Student: Which surface of the target, a cupin domain-containing protein from Pseudomonadota, does this nanobody cover?
Target sequence: MKVAFNAGGRVGIWECQPGGWPVVDRPDTEIAYILSGVADITDSDGIVRTISGGDMLILPPGWSGRWDVKETVRKFYAIY
Starting nanobody: QVQLVESGGGSVQAGGSLRLSCAASGNIRRLQVVGWFRQGPGKEREGVASIFTKVGETYYTDSVKGRFTISQDNAKNTIYLQMNSLKPEDTAMYFCAGSTYSGGPGFNGADYDYWGRGTQVTVSS

Tutor: It covers strands bearing the target's R10, W14, G20 to V23, R66 and I79, plus the loop from V24 to D28. Numbering runs sequentially along each chain, without an antibody scheme. Every structure and effect on binding here is computed rather than measured. Each variant swaps binder residues in the parent, the best design so far.

Student: Does K54R, in CDR2, weaken or strengthen binding?

Tutor: Neither; predicted binding is steady, so the parent stays. Lysine and arginine both lean on the target's V24, and either long side chain seems adequate.

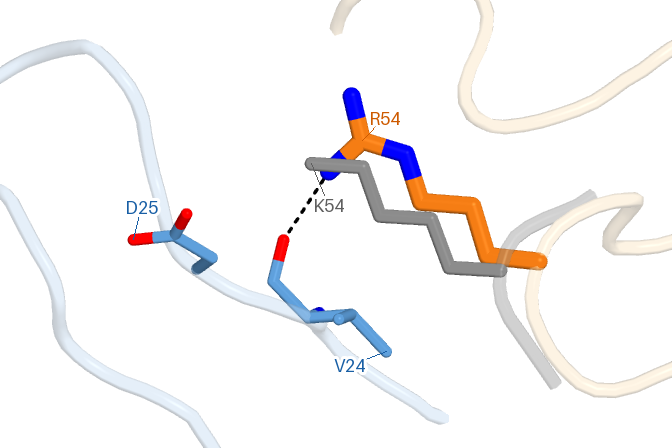
K54R beside the target's V24 and D25, with the old side chain gray, the new one orange and target residues blue. Throughout, dashed lines are the polar contacts of just the one model drawn; the description keeps to bonds found in a majority of the models.

Student: Which binds more tightly, the parent or A110D in CDR3?

Tutor: Neither; they look equivalent in the predictions. Alanine only grazes the target's R10, and aspartate does the same, forming no salt bridge despite its opposite charge.

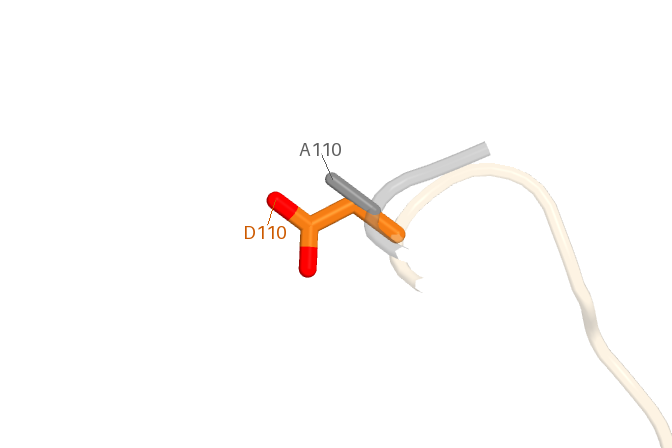
A110D, with no target residue near enough to draw.

Student: Does G103K, also in CDR3, gain affinity?

Tutor: No, predicted affinity is unchanged. Lysine keeps glycine's backbone hydrogen bond to the target's W14 but puts positive charge near its R10. The binder's Q32 gains packing on the target's V24, while other contacts go, including D113's salt bridge to that arginine. A side chain apparently fits here, though this one brings no net benefit.

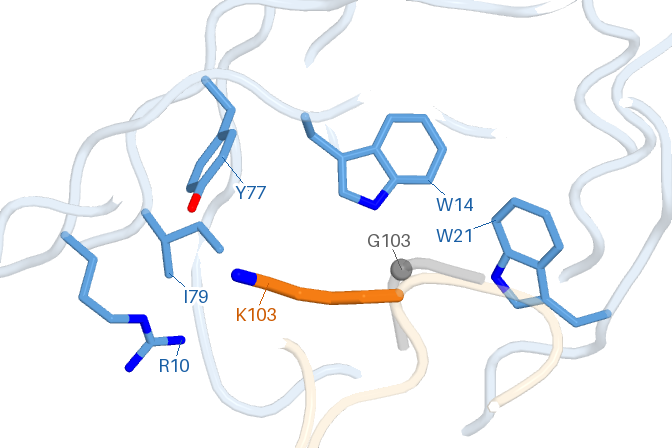
G103K among the target's R10, W14, W21, Y77 and I79.

Student: Is D113Q a gain or a loss?

Tutor: A wash, by prediction. This CDR3 aspartate forms a salt bridge with the target's R10, which glutamine hardly reaches. The bridge seems dispensable, perhaps because the binder's D111 also pairs with that arginine.

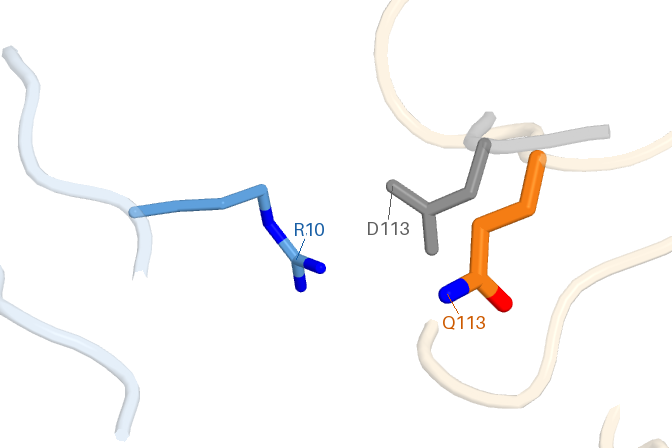
D113Q beside the target's R10.

Student: Would D113S bind any differently from the parent?

Tutor: No, essentially no differently in the model. Serine makes no lasting target contact; the binder's Y101 also loses its packing on the target's R10, and S102 its bond to the target's P22 backbone. Again the acid appears optional.

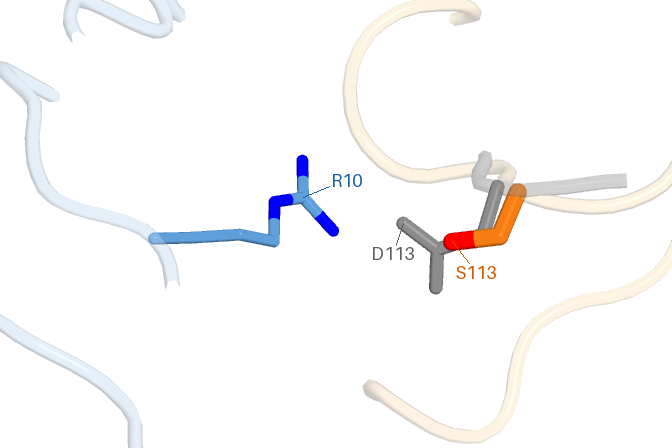
D113S beside the target's R10.

Student: Should we expect Y101T/S102G, in CDR3, to bind less well?

Tutor: No, comparable binding is expected, and the parent stays. Tyrosine rests against the target's R10 and I79 and hydrogen-bonds to K75, while serine bonds to its W21 and P22. The smaller replacements barely reach the target. New contacts may compensate: the binder's R30 pairs with the target's D28, Q32 meets its V23, and K54 bonds to its V24 backbone.

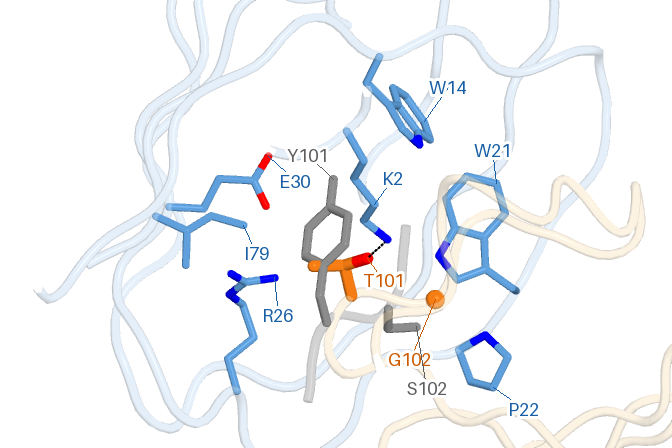
Y101T/S102G with target residues including W14, W21, P22 and I79.

Student: Does F52M/E57R, in CDR2, strengthen or weaken binding?

Tutor: It weakens predicted binding and is dropped. In the parent, phenylalanine lies against the target's W21 and P22, and glutamate touches P22 and forms a salt bridge with R66. The variant cannot be placed on the target with confidence. Losing the ring or facing arginine with arginine could each hurt, but the swaps come together, so neither can be singled out.

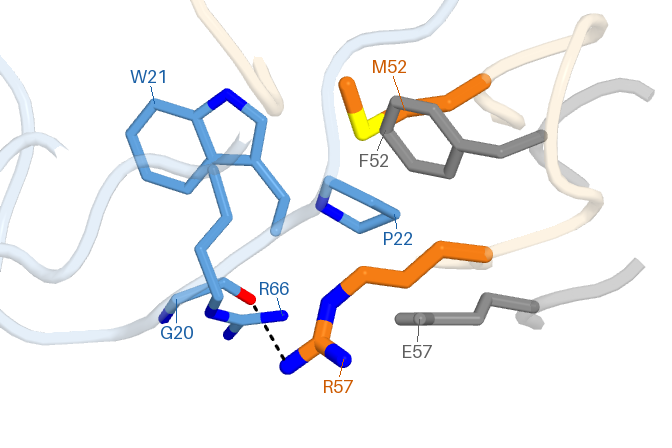
F52M/E57R near the target's G20, W21, P22 and R66.

Student: Between G103Q and the parent, which binds more tightly?

Tutor: G103Q is predicted to, and it becomes the parent. Glutamine keeps the backbone bond to the target's W14 and adds packing against W14 and Y77, although the binder's Y101 loses its bond to the target's K75. It plausibly fills space that glycine leaves empty, without bringing lysine's positive charge close to the target's R10.

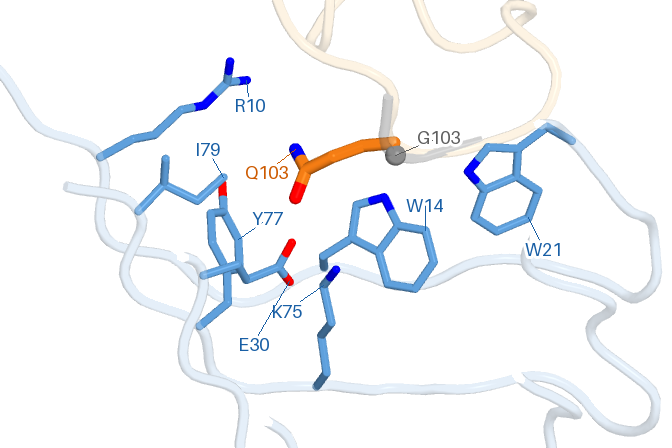
G103Q among target residues including R10, W14, K75 and Y77.

Student: Does F52Y improve affinity?

Tutor: No, computed affinity is unchanged. Either ring sits against the target's W21 and P22, so the hydroxyl seems merely tolerated. The binder's Q103 and D113 gain hydrogen bonds to the target's R10 and N6 respectively, while S102 loses one, with no net effect.

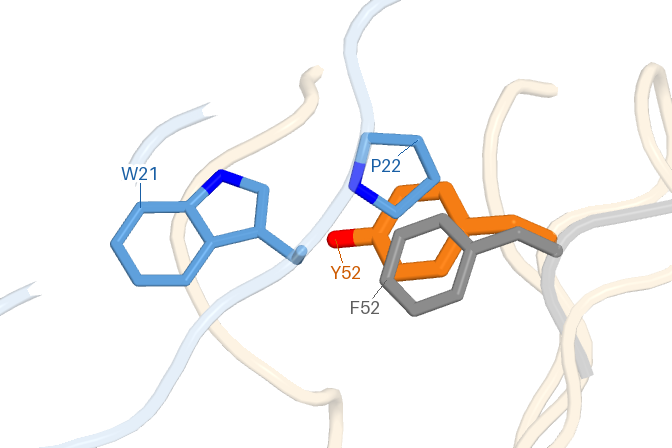
F52Y against the target's W21 and P22.

Student: Would you call K54M a gain or a loss?

Tutor: Seemingly neither, going by the prediction. Methionine contacts the target's V24 as lysine and arginine do, suggesting that the greasy length of the side chain matters more than its charge.

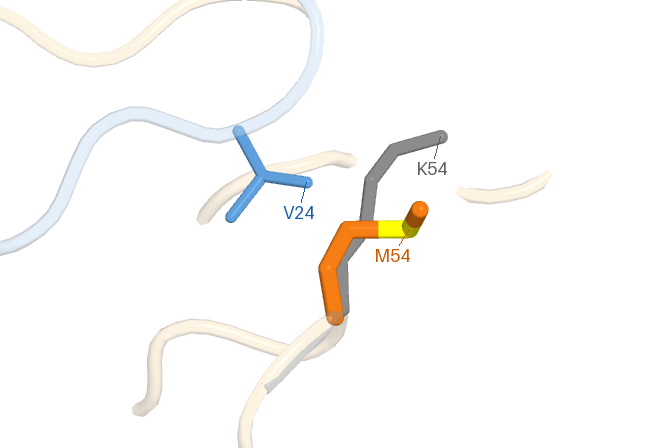
K54M beside the target's V24.

Student: Would Q32R, in CDR1, change how the nanobody binds?

Tutor: Yes, it is predicted to bind more strongly, and it joins G103Q in the parent. Glutamine hydrogen-bonds to the target's V24 backbone; arginine reaches the backbone of D25 as well. Its length and positive charge probably suit this loop, which carries the acidic D25 and D28. The gain comes despite the binder's S102 and Q103 losing bonds to the target's P22 and W14.

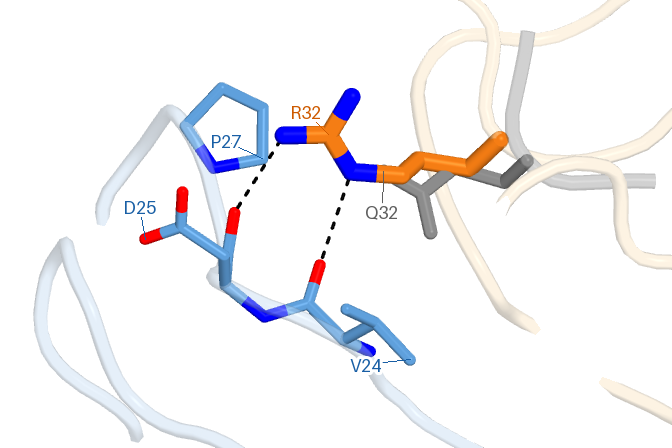
Q32R beside the target's V24, D25 and P27.

Student: Is T53P/Y101P expected to bind less well than the parent?

Tutor: Yes, far weaker binding is predicted, so it is discarded. Position 53, in CDR2, has no stable target contact either way. Tyrosine 101 lies against the target's R10, D28 and I79, whereas proline only brushes R10 and D28. The neighboring S102 loses its hold on the target's W21 and V23, and new contacts elsewhere do not rescue the variant. Since Y101T/S102G is tolerated, proline's rigid backbone may matter more than the missing ring, though either proline could be responsible.

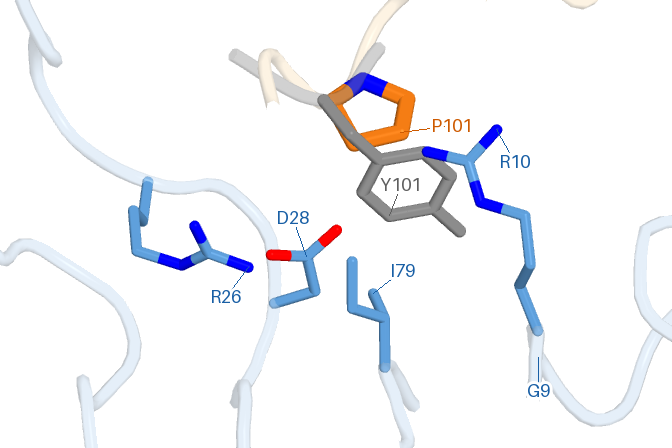
Y101P near target residues including R10, D28 and I79.

Student: What does T100L, in CDR3, do to binding?

Tutor: It strengthens predicted binding and is carried forward. Threonine skims the target's P27, and leucine has no persistent target contact, so the effect is presumably indirect. The binder's R32 now settles against P27, while Q103 gains packing on the target's I79 and trades a hydrogen bond with K75 for one with R10. Leucine may help position the loops.

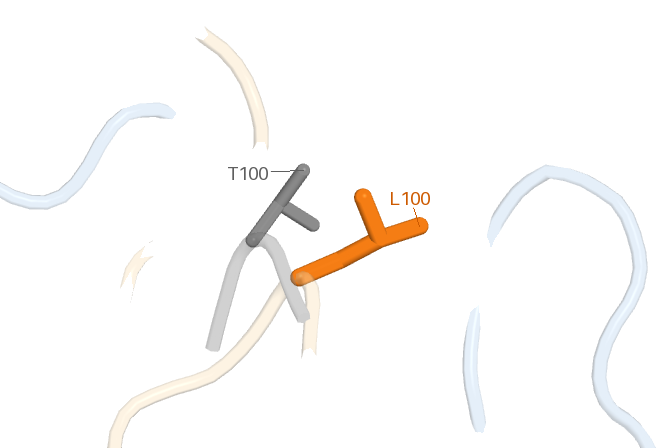
T100L, with no target residue within drawing range.

Student: Compare R29S/F107L with the parent: which binds more tightly?

Tutor: The variant does, in the predictions, and both swaps enter the parent. Neither position 29 in CDR1 nor 107 in CDR3 holds a steady contact with the target, before or after. The contacts don't explain this gain, and neither swap can be credited alone.

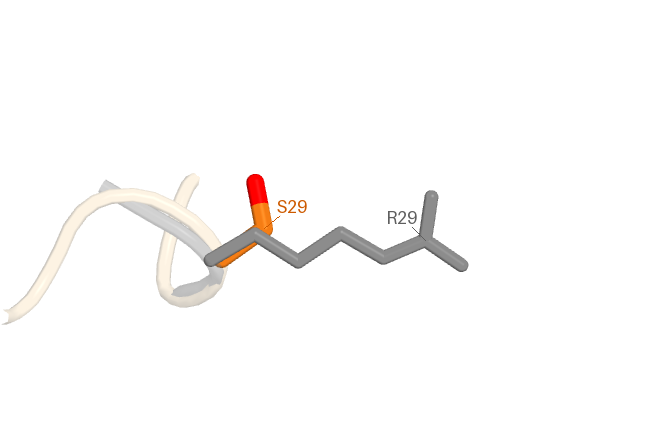
R29S, with no target residue close enough to show.

Student: Is R32E a swap that raises affinity?

Tutor: No, it sharply reduces predicted affinity, so arginine stays. Glutamate keeps the bond to the target's V24 backbone but loses the D25 bond and the packing on P27. The binder's V55 and S102 also give up packing on the target's V24 and V23. With arginine ahead of glutamine and glutamate far behind arginine, the likely reading is that this acidic loop welcomes positive charge and repels negative.

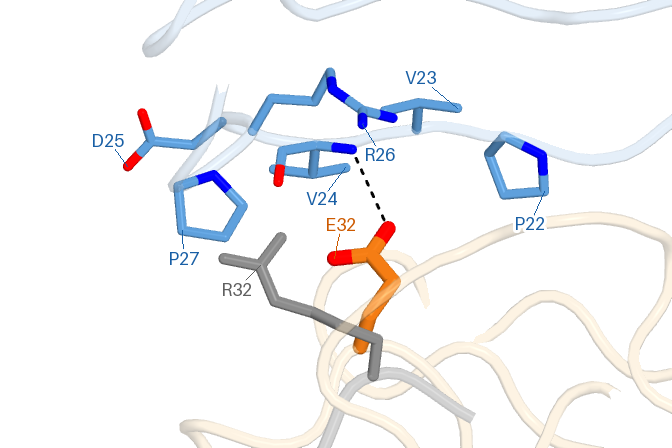
R32E alongside the target's P22 to P27.

Student: Is Y59N, in CDR2, a loss or a gain?

Tutor: Apparently a wash in the model, so the parent stands. Tyrosine packs against the target's G20 and P22 and hydrogen-bonds to the G20 backbone and R66; asparagine scarcely meets G20. The binder's P105 gains contact with the target's G19, while V55 loses V24. These shifts don't readily explain why so much contact is expendable.

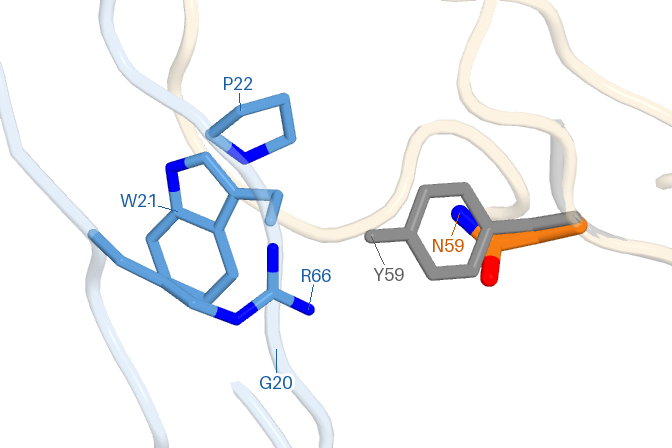
Y59N near the target's G20, W21, P22 and R66.

Student: Which design comes out best overall?

Tutor: The one carrying R29S/Q32R/T100L/G103Q/F107L. It is predicted to bind far better than the start, with a confidently modelled interface.
Final sequence: QVQLVESGGGSVQAGGSLRLSCAASGNISRLRVVGWFRQGPGKEREGVASIFTKVGETYYTDSVKGRFTISQDNAKNTIYLQMNSLKPEDTAMYFCAGSLYSQGPGLNGADYDYWGRGTQVTVSS

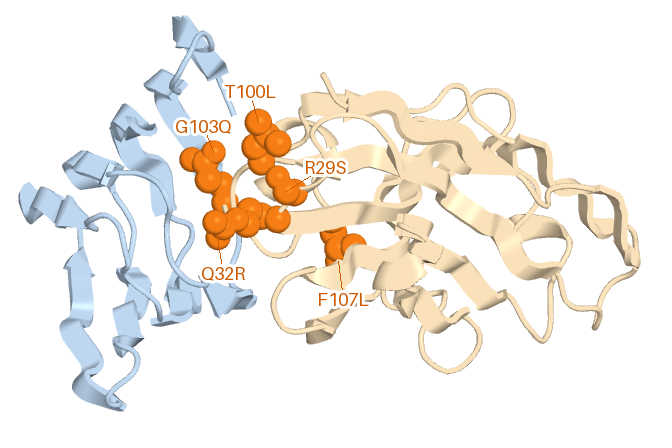
The whole final complex, with the target pale blue, the binder pale orange and side chains that differ from the start as orange spheres.

Student: So what does this target want from a binder?

Tutor: The predictions favor a long, positive hydrogen-bond donor at binder position 32, reaching the target's V24 to P27. At 103 they favor neutral glutamine, which packs on the target's W14 and Y77 and bonds to R10. They also favor leucine at 100 and the R29S/F107L pair, although these make no steady target contact.

In CDR2, the safer choices are an aromatic ring at 52, over the target's W21 and P22, and an acid at 57, facing its R66, though the evidence is a joint swap. Position 54 accepts long side chains, charged or not, while 59, 110 and 113 tolerate the replacements tried. Lysine at 103 offers no predicted gain. The changes to avoid are an acid at 32, the F52M/E57R combination, and prolines together at 53 and 101.